# Reading a minibinder interface on a winged-helix regulator

The target is a winged helix-turn-helix transcriptional regulator from a Clostridiales bacterium, possibly one domain of it: MPENESRQDIARTISRLVLELYRQRKSYMNTKLADSGLKGPMYMLLITLDHFPGSSQDFMASHIGIDKSGIARAARELEKLGFIRREIDDGNRRQYRMYLTEKGSRQLPVIRGYLSEWGKMLTKGLSEKQVLEVISLMEHMSKNAEQ

The starting design is a 76-residue minibinder: MSEEERRRRREEEFERLKERMRRELKRKAEEKGKSPSQILLLLEIADLLVGMVPPPDEEGKRRMRRLFRIAMRRVD

Predicted structure:
């Protein structure tokens, strides 16, 4: 095979593996959080609000890689479950600022526990040095993709 | 104090340490002008690294602090 075709095959394989790991994590989290009523991207909104209280839906769409309709649905479901509350933004009355309720905050240790378990499963059999190297290599490729 | 109470307290201390480390990482990343997307990624990396450490004992706390320091260097 020509050298360029071999490199294209390798690059396509990397892309497929990234998509598969993303899908596998999504499936894992959906399964683990099913009894909590947390579906789809709902857990990501809770984590984001822990770090950025008062975030709007537009803020979420800009920064967490989920489309606006997915965020809007997740926010409505979280509000129904009592995990978040919304306030009118006095500085921009066309949107709401979102906050965790106490009930929502209590979900964070559960969510983070499952993410930690996922991380242990993902890195099983790898050394600390190998994990750091994989992270560095993926960061490098991510920066290349930004160009 | 019972053995279960000691274990529960160690677990609570471990979780509080993780929370402080997340806050410190976020604060430093904001000082360096990182975007919210970049901050969320850095926090995920830190959580992954720290999650490799078995809780909750003194050796685990030391390893967690070391791994968190490695995560903090990525802010720079």

The site is mostly helical. One patch of the target, around His51, Phe52, Phe59 and His63, meets binder helix 1 and the start of helix 2. Another, from Gly119 to Glu139, meets the rest of helix 2 and helix 3.

All structures here are predicted, and every binding outcome is computed from them, not measured. Mutations are always in the binder, and each variant is built on the current lead, initially the starting design.

## Both ends of the interface

After p.Leu40Ile, p.Leu67Ile and p.Ile70Ala, the binder shows a large loss in predicted affinity relative to the current lead. In the lead, binder Leu40 rests against target Phe52, Leu67 against target Glu128 and Ile70 against target Leu132. The variant cannot be placed reliably, so its contacts are unknown. Isoleucine branches closer to the backbone than leucine and alanine is much smaller, so the fit could suffer at either patch.

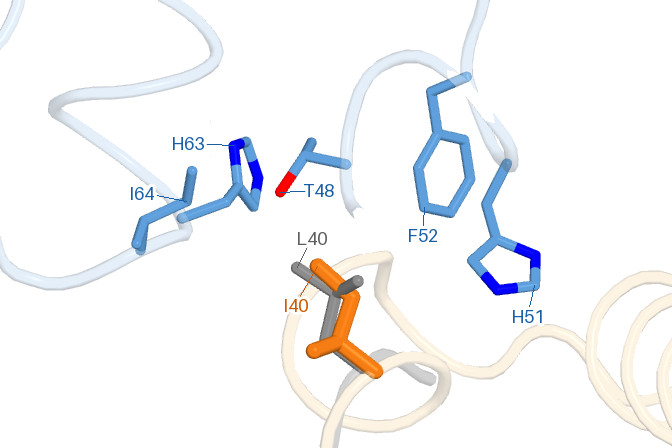
The p.Leu40Ile mutation near target His51, Phe52 and His63, with the old side chain gray, the new one orange and target residues blue. Dashes in these pictures mark polar contacts in a single prediction; the discussion ignores those that don't recur across predictions.

As a result of p.Arg22Ile and p.Asp47Thr, predicted affinity toward the target is lost. Binder Arg22 lies along target His51 and Arg112, despite sharing the latter's charge, whereas Ile22 only grazes His51. Thr47 gives up the aspartate's faint contact with target Arg112, and binder Lys26 slips off target Phe52. Any relief from charge repulsion seems insufficient to repay the lost contact. The lead stays.

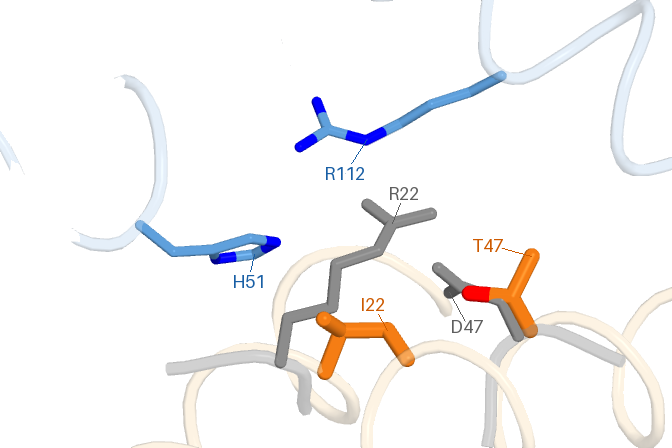
The p.Arg22Ile and p.Asp47Thr mutations beside target His51 and Arg112.

The predicted consequence of p.Arg22Gly, p.Lys26Glu and p.Arg74Tyr is greatly weakened binding. No dependable pose emerges, but the lead shows what is at stake. Glycine removes the side chain that meets target His51 and Arg112. Glutamate cannot donate the hydrogen bond that binder Lys26 gives to the backbone of target His51, and tyrosine cannot replace binder Arg74 in its salt bridge with target Glu139.

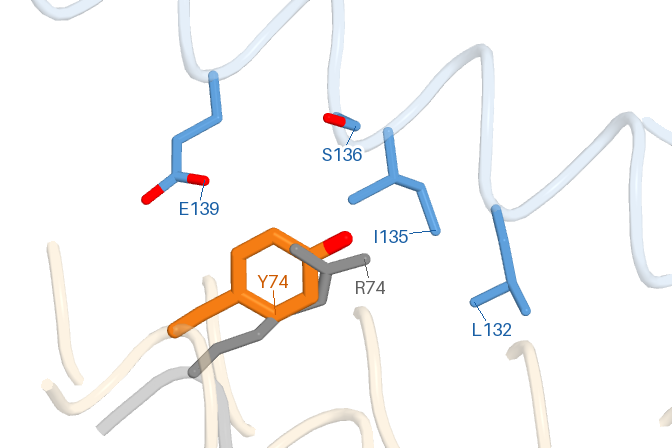
The p.Arg74Tyr mutation with target Leu132, Ile135, Ser136 and Glu139.

## The loop and the helices around it

Consider p.Arg10Glu, p.Lys28Tyr and p.Pro55Ser. Relative to the current lead, the predicted affinity of this binder is raised, and it becomes the new lead. Positions 10 and 28 are in helix 1, and 55 is in the loop between helices 2 and 3. None holds a steady contact with the target before or after, so contacts do not explain the gain. A less constrained loop might let the helices settle better, but that is conjecture.

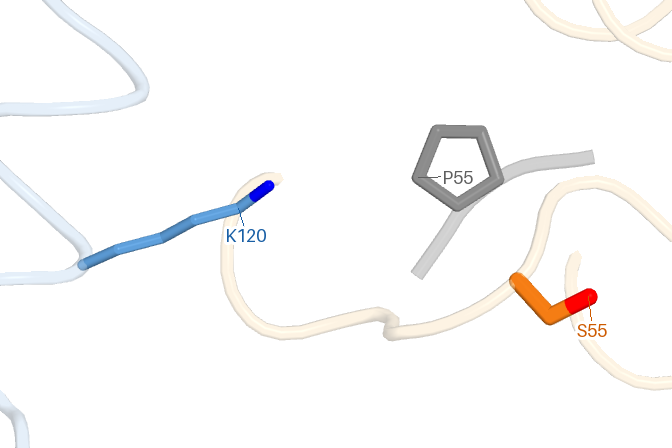
The p.Pro55Ser mutation with target Lys120.

The predicted affinity of the variant carrying p.Glu44Trp, p.Leu49Trp and p.Leu67Asn comes out far behind the current lead. Binder Trp49 extends the leucine's contact with target Leu132 to Glu128 and Val131. Trp44, however, trades a light touch on target Arg25 for equally light ones on Met44 and Ile47, and Asn67 lets go of target Glu128.

Elsewhere, binder Arg22 meets target His51, Leu40 reaches target Thr48 and Asp47 forms a salt bridge with target Arg112, while binder Arg74 loses a hydrogen bond to target Ser136. The bulky rings may shift the binder into a poorer fit despite the new contacts.

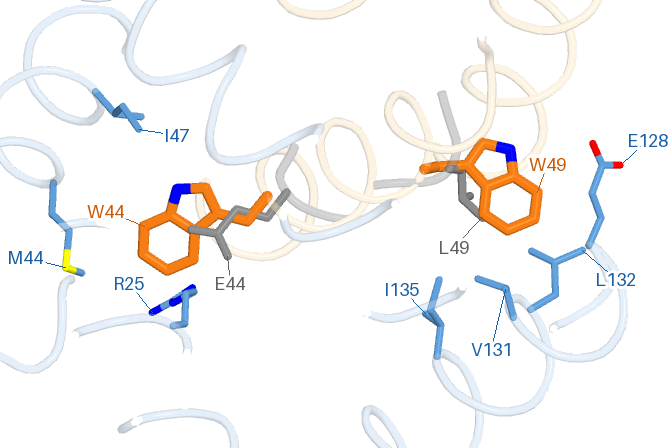
The p.Leu49Trp and p.Glu44Trp mutations among target Arg25, Met44, Ile47, Glu128, Val131 and Leu132.

With p.Leu48Arg, p.Arg63Phe and p.Arg74Gln installed, the binder is predicted to be far inferior. Its position on the target is uncertain. In the lead, binder Leu48 nestles against target Gly119 and Thr123, a spot probably ill suited to a charge. Binder Arg63 pairs with target Glu128, and Arg74 engages target Ser136 and Glu139. Neither neutral replacement can form a salt bridge.

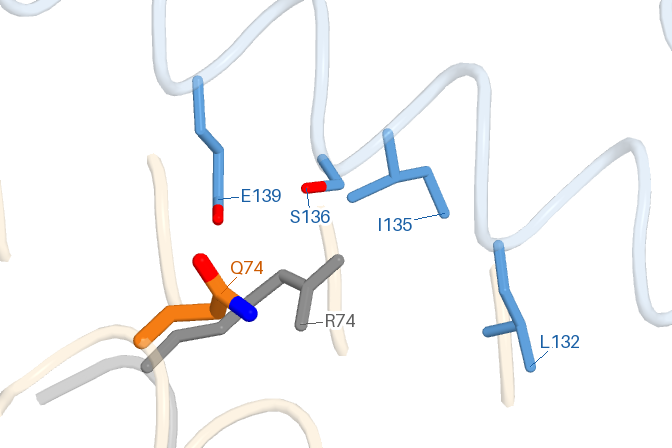
The p.Arg74Gln mutation facing target Leu132, Ile135, Ser136 and Glu139.

## Helix 2 and its two patches

After p.Lys26Phe and p.Pro36Phe, the binder shows a steep drop in modelled affinity against the current lead. Binder Phe26 still lies against target His51 and Phe52 but cannot make the lysine's hydrogen bond. Phe36 keeps the proline's partners, target Phe52, Phe59 and His63, and adds Thr48. Meanwhile binder Ser37 loses its hydrogen bond to target His63, and Ile39 and Leu40 both leave target Phe52. The added bulk may prop the start of helix 2 away from this aromatic patch.

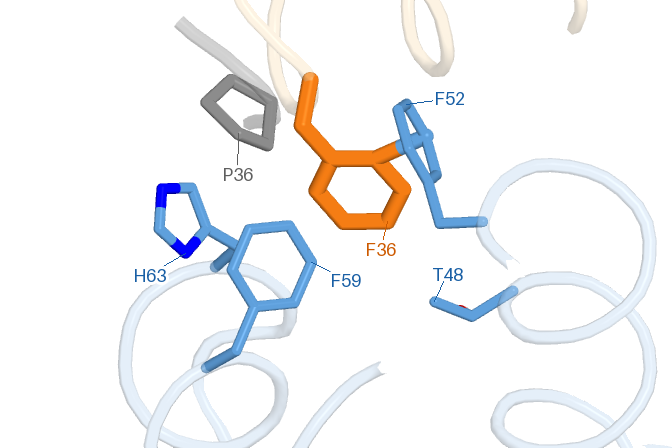
The p.Pro36Phe mutation among target Thr48, Phe52, Phe59 and His63.

As a result of p.Leu48Asp and p.Met52Arg, computed affinity falls. Binder Asp48 abandons the leucine's contact with target Gly119 and Thr123. Arg52 swaps the methionine's packing against target Glu128 and Val131 for hydrogen bonds to Thr123 and the backbone of Leu126. Binder Leu40 gains target Thr48 and Asp47 pairs with target Arg112, but the salt bridge from binder Arg63 to target Glu128 breaks. The new polar contacts appear to be a poor substitute for nonpolar ones here, and the lead is unchanged.

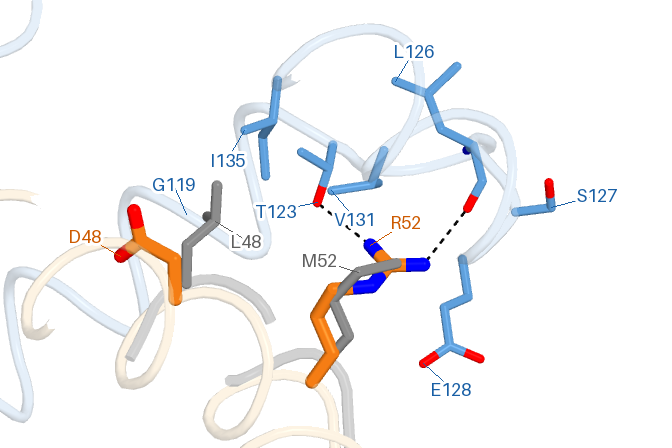
The p.Met52Arg and p.Leu48Asp mutations near target Gly119, Thr123, Leu126, Glu128 and Val131.

## The loop and helix 3

The predicted consequence of p.Pro54Glu and p.Arg73Lys is strengthened binding, and both mutations join the lead. Neither loop position 54 nor helix 3 position 73 has a lasting contact with the target in either design, so the cause is unclear. This is another gain that includes replacing a loop proline, which is suggestive, though neither replacement is tested alone.

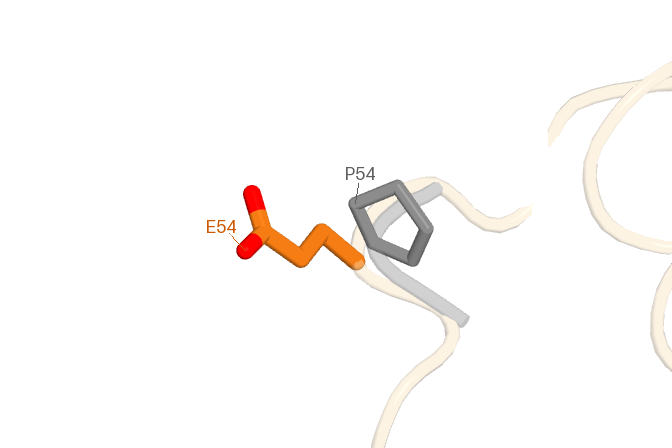
The p.Pro54Glu mutation, with no target residue close enough to draw.

Consider p.Arg62Glu and p.Ala71Val. Relative to the current lead, predicted affinity is about level, and the mutations are not kept. Both sit in helix 3 without engaging the target, before or after. The pair is tolerated, but the result suggests that simply making the binder less positive is no general recipe.

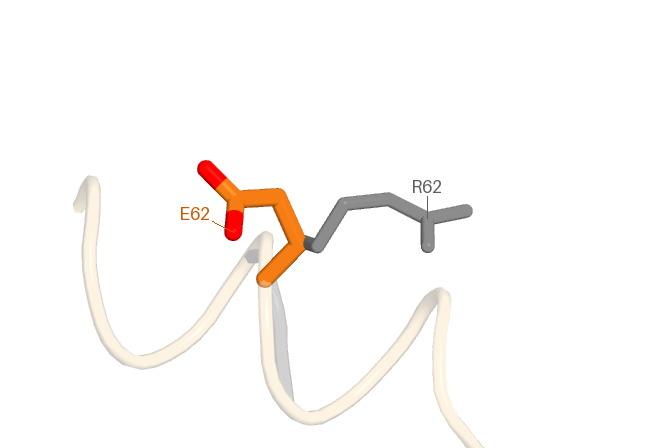
The p.Arg62Glu mutation, with no target residue near enough to appear.

## Side-chain size along helix 2

The computed affinity of the variant with p.Ile45Tyr, p.Gly51Glu and p.Met52Tyr comes out far behind the current lead. In the lead, binder Ile45 contacts target Ile135, Gly51 skims target Ser116 and Lys120, and Met52 leans on target Glu128 and Val131. The variant has no trustworthy pose. All three replacements are larger, so crowding along this face is a plausible cause.

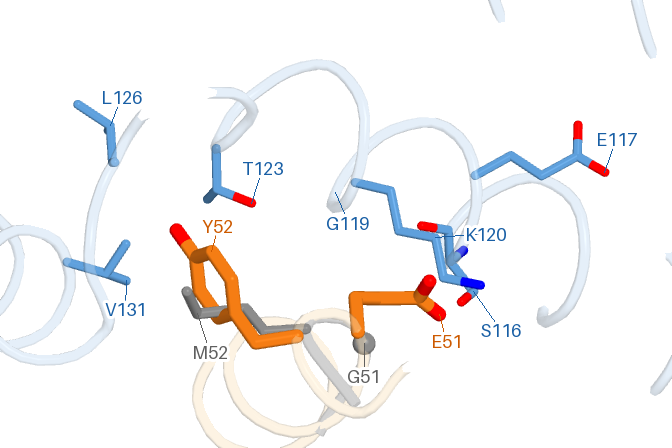
The p.Met52Tyr and p.Gly51Glu mutations, laid onto the earlier design's pose, near target Ser116, Lys120, Thr123 and Val131.

With p.Glu30Leu, p.Pro36Arg and p.Ile39Arg installed, the binder is expected to bind much less well. Prediction again fails to settle on a placement. Binder Glu30 only brushes target Phe52 in the lead, but Ile39 sits against that ring, and Pro36 fits among target Phe52, Phe59 and His63. Long, charged arginines are probably hard to accommodate where compact nonpolar residues sit.

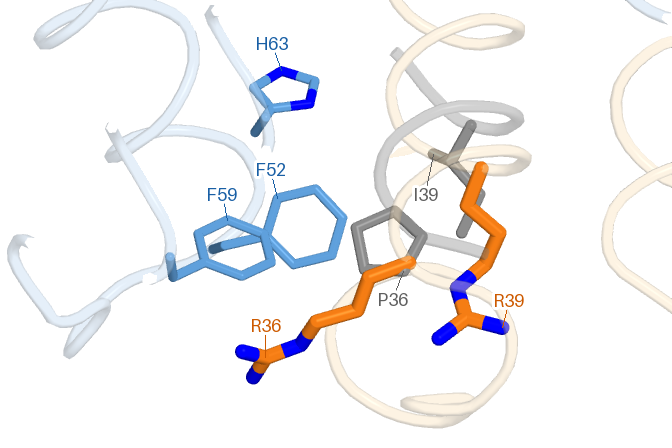
The p.Pro36Arg and p.Ile39Arg mutations beside target Phe52, Phe59 and His63.

After p.Glu30Lys, p.Leu48Phe and p.Met52Phe, predicted affinity drops far below that of the current lead. Binder Lys30 grazes target Phe52 as the glutamate does. Phe48 spreads from target Gly119 to Thr123, Val131 and Ile135, while the ring at binder position 52 keeps target Val131 and exchanges Glu128 for Thr123. At the other patch, binder Leu40 gains target Thr48 and Lys26 leaves target Phe52. Alongside the charged replacements tried at 48 and 52, this suggests that both shape and hydrophobicity matter.

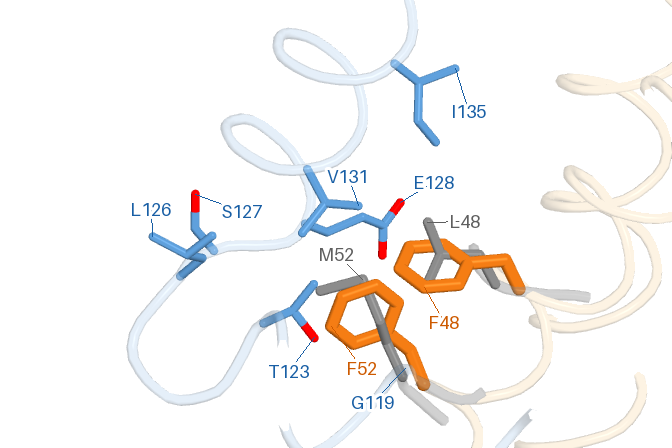
The p.Leu48Phe and p.Met52Phe mutations against target Gly119, Thr123, Glu128, Val131 and Ile135.

## The charged edge and the His51 patch

As a result of p.Arg22Tyr, p.Arg66Lys and p.Arg74Phe, predicted affinity declines sharply. Binder Tyr22 loses the arginine's contact with target Arg112. Lys66 keeps its charge but not the salt bridge to target Glu128, perhaps because lysine is shorter. Phe74 lies against target Ile135 and Glu139 without the former ion pair. Binder Leu48 also reaches target Ile135, but the extra packing apparently cannot cover these losses.

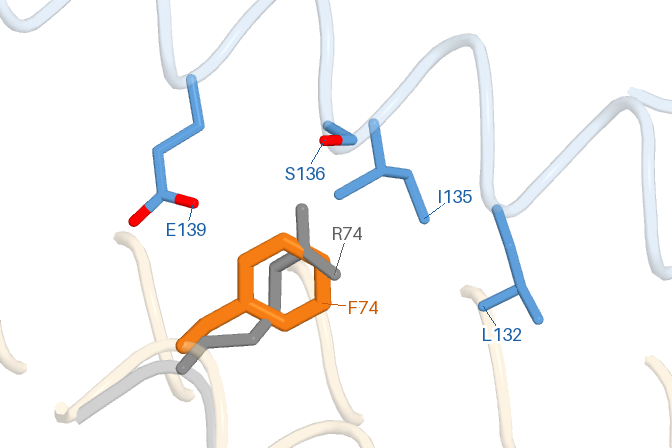
The p.Arg74Phe mutation next to target Leu132, Ile135, Ser136 and Glu139.

The modelled consequence of p.Glu30Asp and p.Leu43Phe is weakened binding. The shorter binder Asp30 loses a marginal contact with target Phe52. Phe43 meets target His51 just as the leucine does, and binder Leu40 picks up target Thr48. These modest changes do not clearly account for the decline.

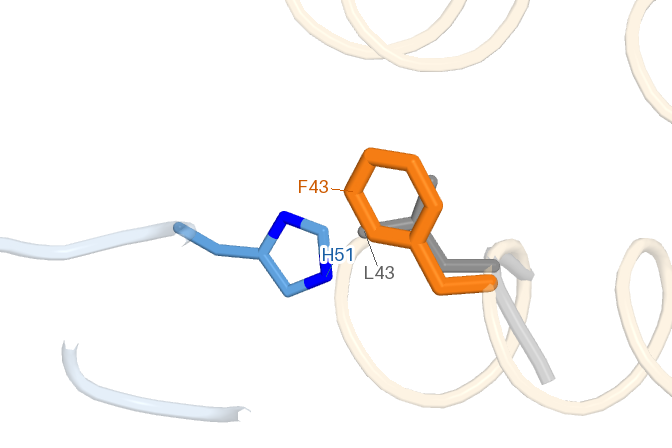
The p.Leu43Phe mutation beside target His51.

Consider p.Lys26Gly, p.Ile39Glu and p.Arg63Ala. Relative to the current lead, predicted affinity is greatly lowered. Binder Gly26 retains only a trace of contact with target His51, losing both the backbone hydrogen bond and target Phe52. Glu39 stays against target Phe52 and adds packing and a hydrogen bond with His51, while Ala63 forfeits the salt bridge to target Glu128. The new bond seemingly cannot offset losses at both patches.

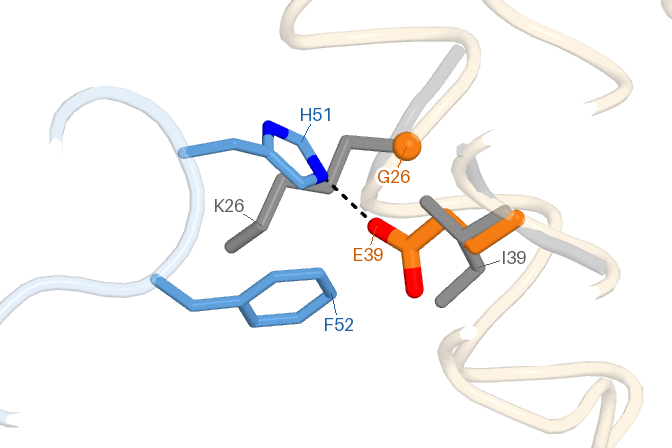
The p.Ile39Glu and p.Lys26Gly mutations at target His51 and Phe52.

## What this target wants

The best design carries p.Arg10Glu, p.Lys28Tyr, p.Pro54Glu, p.Pro55Ser and p.Arg73Lys: MSEEERRRREEEEFERLKERMRRELKRYAEEKGKSPSQILLLLEIADLLVGMVESPDEEGKRRMRRLFRIAMKRVD

It has a confidently modelled interface and is predicted to bind far better than the starting design, although none of the changed residues steadily contacts the target.

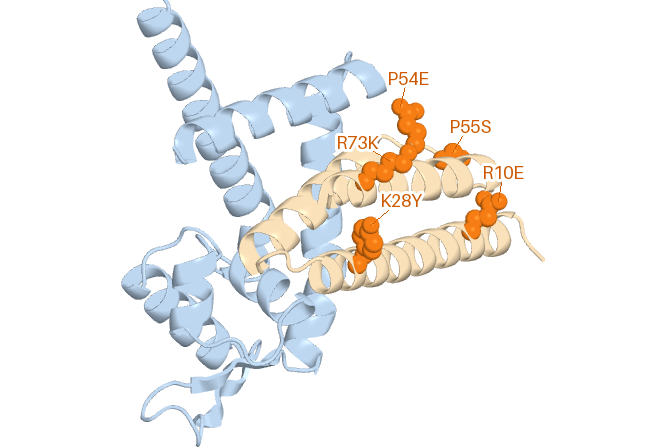
The final complex, with the target pale blue, the binder pale orange and side chains that differ from the start as orange spheres.

Because every variant combines mutations, the preference at any single position is an inference. Around target His51, Phe52 and His63, the predictions favor a compact binder Pro36, aliphatic Ile39, Leu40 and Leu43, and hydrogen bonds from Lys26 and Ser37. Against the target surface from Gly119 to Ile135, they favor medium-sized nonpolar side chains: binder Ile45, Leu48, Leu49, Met52, Leu67 and Ile70.

At the edges, they favor keeping binder Arg63 and Arg66 opposite target Glu128, Arg74 opposite target Glu139, Glu44 near target Arg25, and Arg22 beside target Arg112 despite the like charges.

The changes to avoid, on these predictions, are large rings or charges at the nonpolar positions and loss of the salt bridges, even when new contacts appear in exchange. The room for improvement seems to lie outside the contact surface, possibly in the binder's loop at positions 54 and 55.